Side-chain substitutions in a minibinder against a TetR-type protein

A binder for this site on an HTH tetR-type domain-containing protein faces a mixed surface. The target's helices place aliphatic and aromatic side chains beside acidic, basic and amide groups, each with its own cost or benefit when water is displaced. The binder examined here has 68 residues and three helices. All structures and binding outcomes are computer predictions, with no measurement behind them.

Target sequence: MVAAQTHLSVAPQGDEDSAKRHQIMDGARRVFMDLGFDGASMNEIARAAGVSKGTLYVYFADKNRLFEAIVEQESLDQGKKAFNFDPALDAETSLRAFGRAYLEIVCRPDGGSAVRTVMAIAERMPDVGRRFYDHVIAHTMRLLGDYLEARVKAKELAIGDCYLAAAQFIMMCQATLFQPYVFQVKPAPNKEQIATVVDSAVRVFLAGYRASKS

Starting binder: SSYIIISMFEAIFESKALPENPTLSKKEKKAIMAKIIANIRKEAESPEEAKWVDILAGISNSVLDKSN

The two are predicted to dock like this:
Amino acid sequence: MVAAQTHLSVAPQGDEDSAKRHQIMDGARRVFMDLGFDGASMNEIARAAGVSKGTLYVYFADKNRLFEAIVEQESLDQGKKAFNFDPALDAETSLRAFGRAYLEIVCRPDGGSAVRTVMAIAERMPDVGRRFYDHVIAHTMRLLGDYLEARVKAKELAIGDCYLAAAQFIMMCQATLFQPYVFQVKPAPNKEQIATVVDSAVRVFLAGYRASKS
Amino acid sequence: SSYIIISMFEAIFESKALPENPTLSKKEKKAIMAKIIANIRKEAESPEEAKWVDILAGISNSVLDKSN
Repeated sequence: MVAAQTHLSVAPQGDEDSAKRHQIMDGARRVFMDLGFDGASMNEIARAAGVSKGTLYVYFADKNRLFEAIVEQESLDQGKKAFNFDPALDAETSLRAFGRAYLEIVCRPDGGSAVRTVMAIAERMPDVGRRFYDHVIAHTMRLLGDYLEARVKAKELAIGDCYLAAAQFIMMCQATLFQPYVFQVKPAPNKEQIATVVDSAVRVFLAGYRASKS
Repeated sequence: SSYIIISMFEAIFESKALPENPTLSKKEKKAIMAKIIANIRKEAESPEEAKWVDILAGISNSVLDKSN
């Protein structure tokens, strides 16, 4: 793995480069928290991180890119925690928890749809569309797919293509809820509507993918 | 618990996409983004989270002020 730069034209891959990037992000996090975005400067960030301003600019062009990188990393960490599959739980319980969390995230009350907003400009800005797909949509499918692979290895489930199955489960959770929301026909679903659709998705999914007892 | 940071990450994409919408006025784009920010702020459960939302708001306003 050679990081790219997660956000554009980027690829630093030595242990020193990765450590330096994290050192800079940690310093910037403190400066943003202490001074706010407007009060933060690249000079303050370099000082807080213990790097030269020249070194800082090697990794981040400006404080906007730096803030975005911090939020991206925190979002990935929050996703891992939110979808942290407890191996002590059975697949039914874990899939129900995943489906409910997923819908609560993608169907924001009164806030519009990120999918709709990005889709409206994806043809004009394919890089924004691609990054949204890769870092939001595909990332979520990969988290679930990895969980499903572990359940296949444990012989709880029998699935040939776990990433296809993850996508199938997510689509079944969306069911009658996501399209009316994204097309602005109905408001975001409430928790009872989410639970009803997710419970049905889990039942259908397990009917197809539960391993046979033989 | 809230999913506020994930919501903020999605809103970063919205802040990049809205300026490029050809059918919305600058005023409409700002109103939409302000509503997105306000809803994310309702998720904040700590002073730190509220401060993160304030930072996002500042970035969004800067981007929209530079757009048509």

Each design is compared with the parent sequence, meaning the best design up to that point. Substitutions are always in the binder.

The first design changes Phe9 to Arg in helix 1 and ranks far worse. The phenyl ring lies against target Val71, Glu72, Ser75, His135 and Val136, whereas the arginine variant cannot be placed reliably on the target. A charged guanidinium group is probably a poor replacement for a ring between two valines, even with a glutamate nearby.

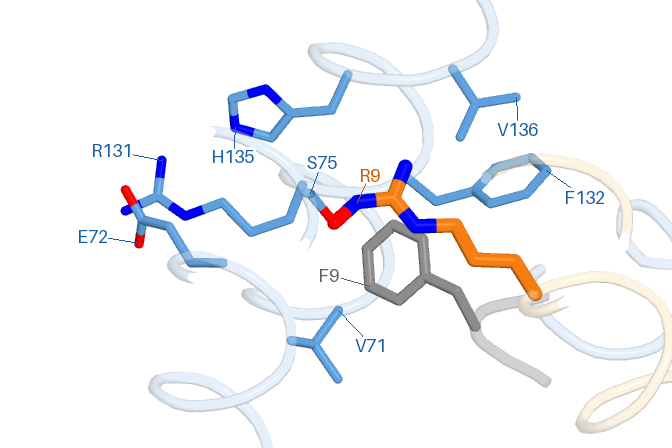
Phe9 to Arg near target Val71, His135 and Val136, with the old side chain in gray, the new one in orange and target residues in blue. Dashes in these pictures mark polar contacts in a single prediction; some don't hold up in repeat predictions, and the text doesn't count them.

With Lys16 to Met, further along helix 1, the modelled interaction gets weaker. The lysine forms a salt bridge with target Glu68, although it also sits near the like charge of Arg65. Methionine removes both effects and leaves the binding mode uncertain, which suggests that the attraction outweighs the repulsion.

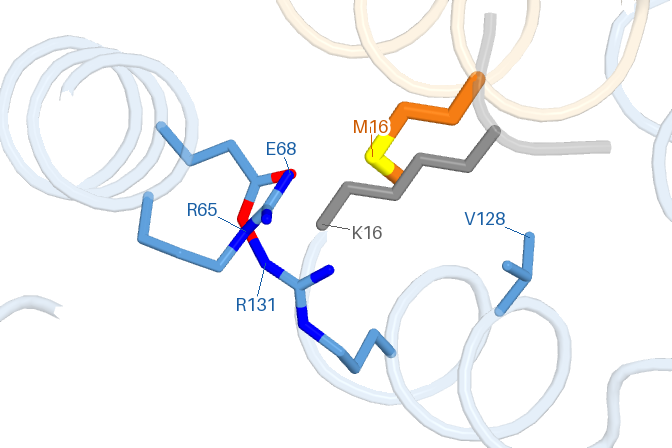
Lys16 to Met, with target Arg65, Glu68, Val128 and Arg131.

Changing Ser7 to Tyr in helix 1 sends computed binding sharply up. Serine only grazes target Arg108, while tyrosine rests against Ile105 and Arg108 and hydrogen-bonds to the backbone of Glu104. The larger side chain seems to reach surface that serine leaves uncovered. Elsewhere, binder Pro22 gains contact with target Arg124, binder Glu20 loses its salt bridge to that arginine, and binder Lys35 leaves target Asp110. This design becomes the parent sequence.

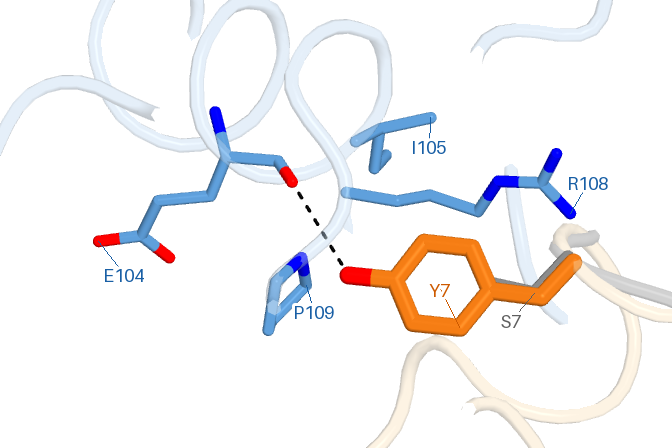
Ser7 to Tyr, with target Glu104, Ile105 and Arg108.

On changing Glu10 to Lys in helix 1, the modelled interface deteriorates markedly. Glutamate contacts target Ala114 and Val136, but lysine meets Thr117 instead. The binder shifts, and its Ser2, Ile4 and Ile5 lose their backbone hydrogen bonds to target Gln78. The reversed charge may be unwelcome near target Arg108.

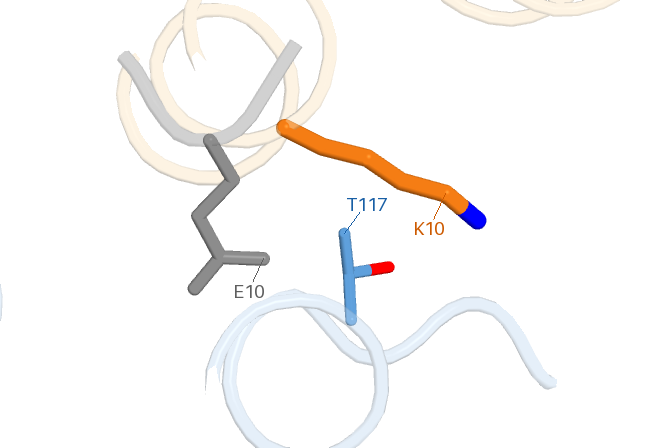
Glu10 to Lys beside target Thr117, with the old binder laid onto the new pose.

Gly58 to Met, in helix 3, ranks far worse. Glycine makes only glancing contact with target Phe37, and no dependable arrangement emerges for the variant. There may be too little room for a long side chain, though the contacts do not establish this.

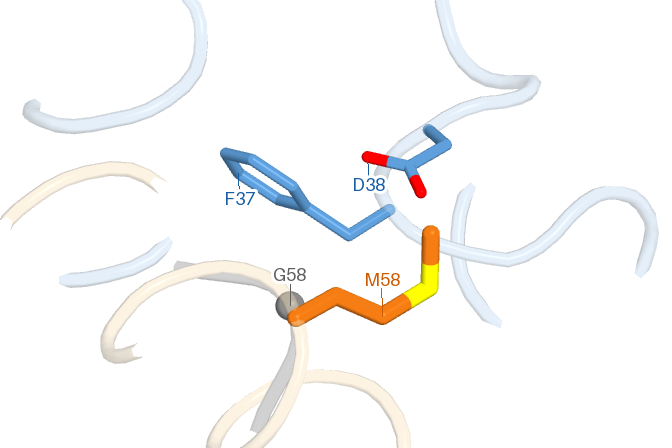
Gly58 to Met near target Phe37 and Asp38, with the variant laid onto the parent's pose.

Computed binding drops steeply with Ile6 to Lys. This helix 1 isoleucine nestles against target Ser75, Gln78 and Ile105, and its backbone hydrogen-bonds to Gln78. The lysine variant has no well-defined docking position, plausibly because it brings a charge where a branched hydrocarbon fits.

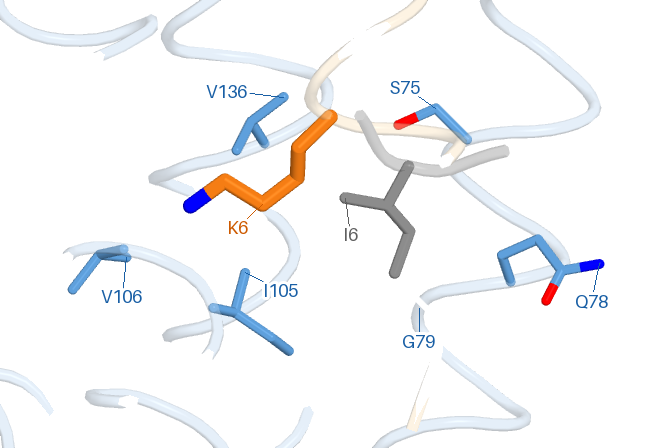
Ile6 to Lys, with target Ser75, Gln78 and Ile105.

The next design combines Lys16 to Tyr with Ile40 to Asp, and the modelled interaction gets much weaker. The complex is no longer predicted with confidence. Tyrosine cannot keep the salt bridge to target Glu68. Binder Ile40, in helix 2, has no consistent target contact, but an aspartate there could disturb the binder's own fold. The two effects cannot be separated.

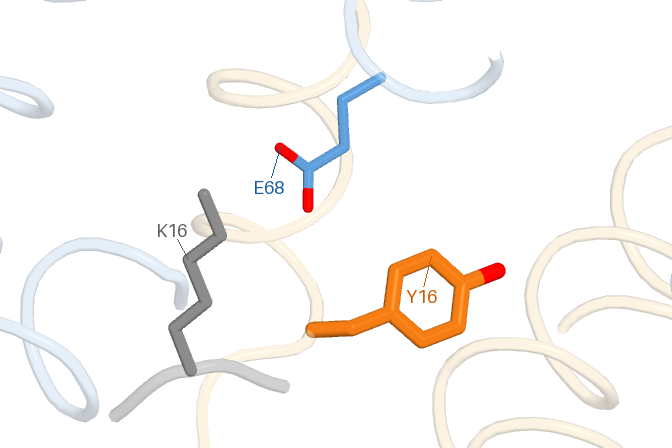
Lys16 to Tyr beside target Glu68, with the variant laid onto the parent's pose.

Ile5 to Asn, in helix 1, ranks far below the parent sequence. Isoleucine lies along target Glu74, Ser75 and Gln78 and makes a backbone hydrogen bond to Gln78, while the variant's placement is unreliable. Although these neighbours are polar, their side-chain carbons apparently favor a nonpolar partner over a small amide.

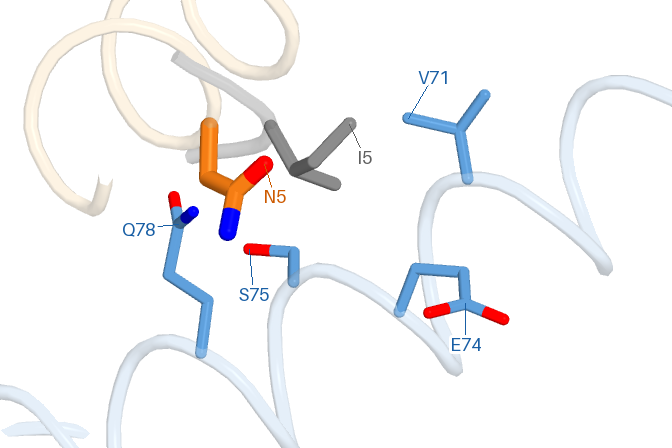
Ile5 to Asn near target Glu74, Ser75 and Gln78, with the variant laid onto the parent's pose.

With Met8 to Arg, also in helix 1, the modelled interface deteriorates severely. Methionine covers target Val71, and arginine yields no trustworthy complex. Both side chains are long and flexible, so the likely problem is a charge against a hydrophobic surface.

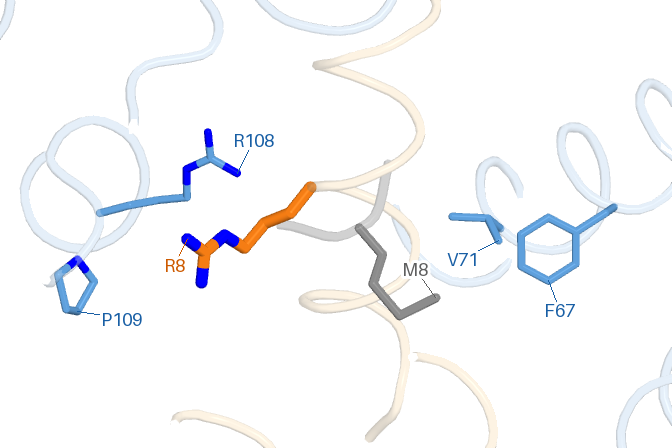
Met8 to Arg, with target Phe67, Val71, Arg108 and Pro109.

Changing Ile59 to Tyr in helix 3 makes the modelled interaction much stronger. Tyrosine keeps the isoleucine's contacts with target Phe37 and Phe67, extends to Asn64 and Glu68, and hydrogen-bonds to Glu68. A ring tipped with a hydroxyl appears well suited to an aromatic patch with a polar rim. Binder Trp52 and Ser62 also gain contact with target Phe32 and Phe37, respectively, while binder Glu10 and Glu48 lose touch with target Val136 and Met33. Tyr59 joins Tyr7 in the parent sequence.

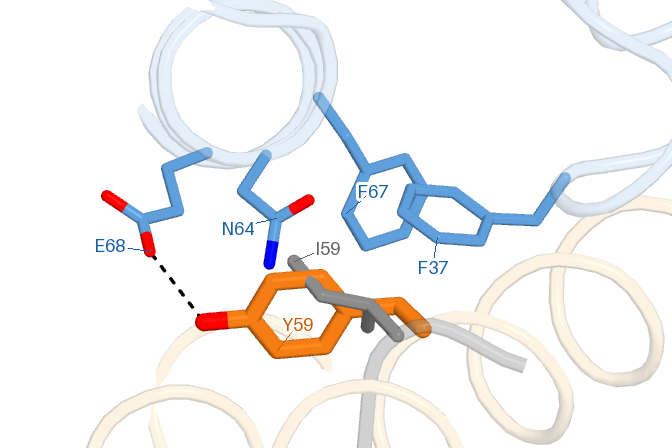
Ile59 to Tyr, with target Phe37, Asn64, Phe67 and Glu68.

Trp52 to Tyr, in helix 3, leaves computed binding about level. The indole touches target Arg29, Phe32, Met33, Phe67 and Ile70, whereas tyrosine contacts and hydrogen-bonds to Glu74. The new polar interaction may offset the lost packing. The parent sequence keeps Trp52.

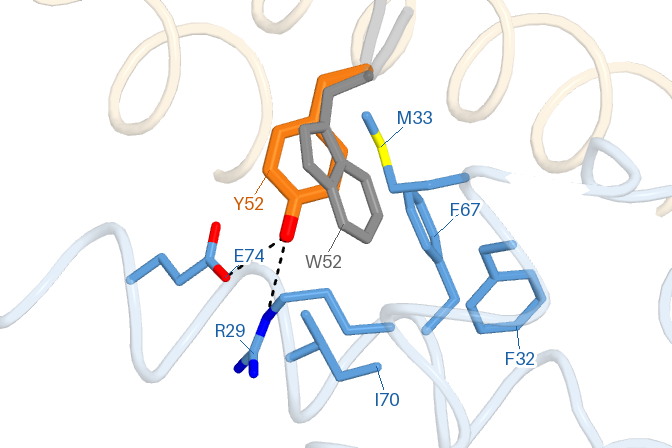
Trp52 to Tyr, with target Phe32, Met33, Phe67 and Glu74.

Pro22 to Asp, in the loop after helix 1, ranks about the same. Proline leans on target Arg124, and aspartate forms a salt bridge with it. An ion pair at the edge of an interface competes with water, which may explain the lack of net gain. Pro22 stays.

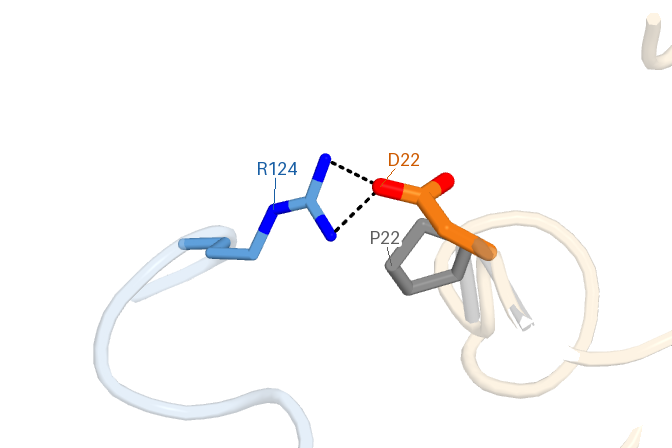
Pro22 to Asp beside target Arg124.

The modelled interaction is essentially unchanged by Ser2 to Thr in the N-terminal loop. Both residues hydrogen-bond to target Gln78 through the backbone, so an added methyl group presumably matters little. The substitution is not carried forward.

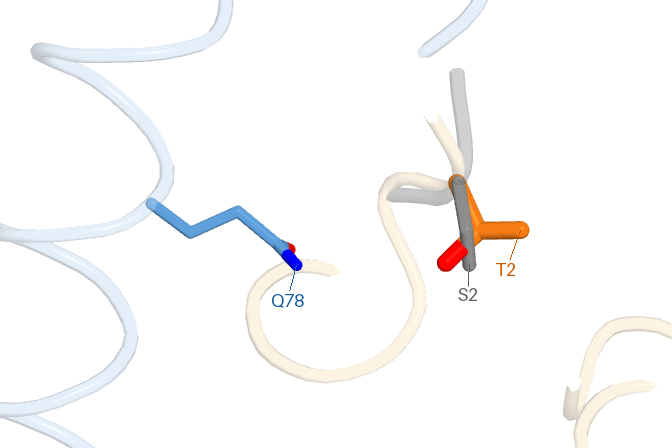
Ser2 to Thr beside target Gln78.

When Ile5 to Phe in helix 1 is paired with Ile36 to Thr in helix 2, computed binding goes up. Phenylalanine retains the contacts with target Glu74, Ser75 and Gln78 and adds Val71. Binder position 36 stays marginal, brushing target Asp110 and Ser113 in place of Arg108. Binder Glu14 trades its salt bridge with target Arg108 for a hydrogen bond to Ser113, binder Glu10 regains target Val136, and binder Tyr7 loses its hydrogen bond to target Glu104. Wider nonpolar coverage by the ring is a plausible contribution, but neither substitution is tested alone. Both enter the parent sequence.

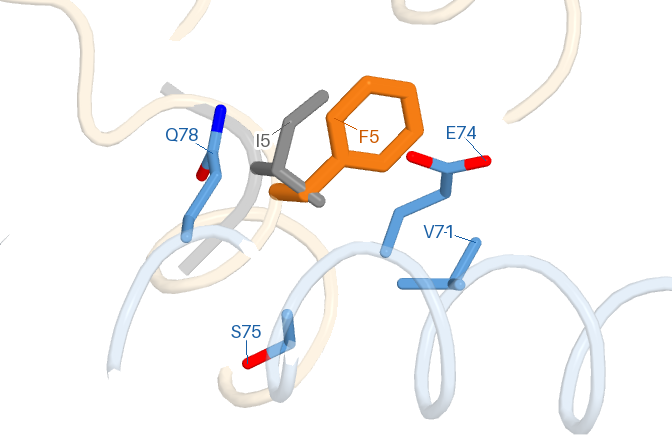
Ile5 to Phe, with target Val71, Glu74, Ser75 and Gln78.

With Tyr3 to Leu in the N-terminal loop, the ranking hardly moves. Tyrosine contacts target Ala82, Glu104 and Ile105, while leucine reaches only Ile105, so the other contacts seem dispensable. Tyr3 is retained.

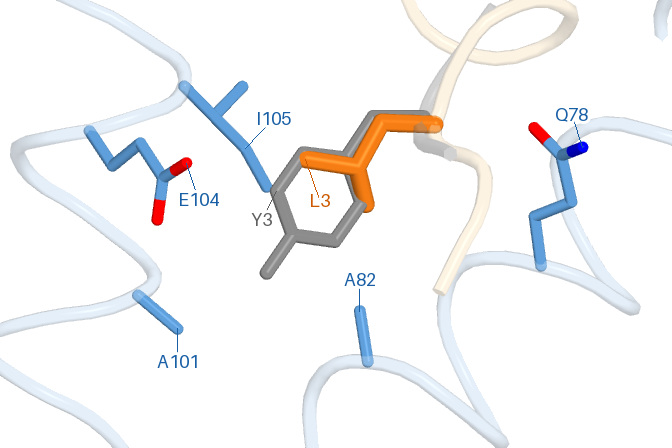
Tyr3 to Leu, with target Ala82, Glu104 and Ile105.

The best design overall carries Ile5 to Phe, Ser7 to Tyr, Ile36 to Thr and Ile59 to Tyr. It ranks far better than the starting binder, and its interface is predicted with confidence.

Final binder: SSYIFIYMFEAIFESKALPENPTLSKKEKKAIMAKTIANIRKEAESPEEAKWVDILAGYSNSVLDKSN

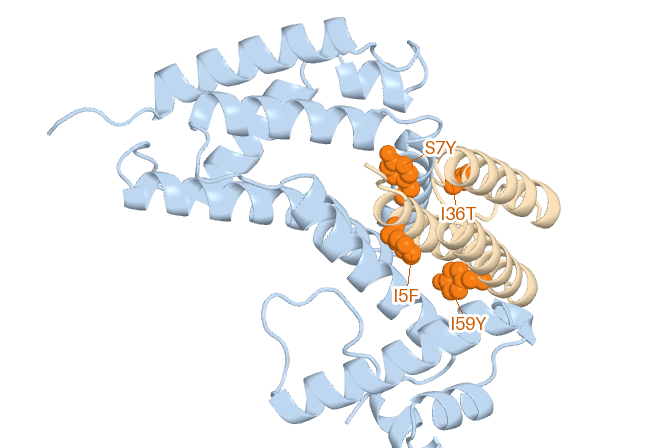
The whole final complex, with the target in pale blue, the binder in pale orange and side chains that differ from the start as orange spheres.

The predictions favor a binder whose helix 1 presents a hydrophobic face, here Phe5, Ile6, Met8 and Phe9, to the target surface around Val71, Ser75, Ile105 and Val136, with its N-terminal backbone hydrogen-bonded to target Gln78. They also favor tyrosine where nonpolar and polar surface meet: at binder position 7, against target Ile105 and Arg108, and at position 59 in helix 3, against target Phe37, Phe67 and Glu68. Binder Glu10 and Lys16 are best kept, and in the final model they pair with target Arg108 and Glu68, respectively. Binder positions 2, 3, 22 and 52 tolerate the alternatives tried. The changes to avoid, by these predictions, are a positive charge at positions 6, 8, 9 or 10, a small polar residue at 5, loss of the lysine at 16, and a long side chain in place of Gly58.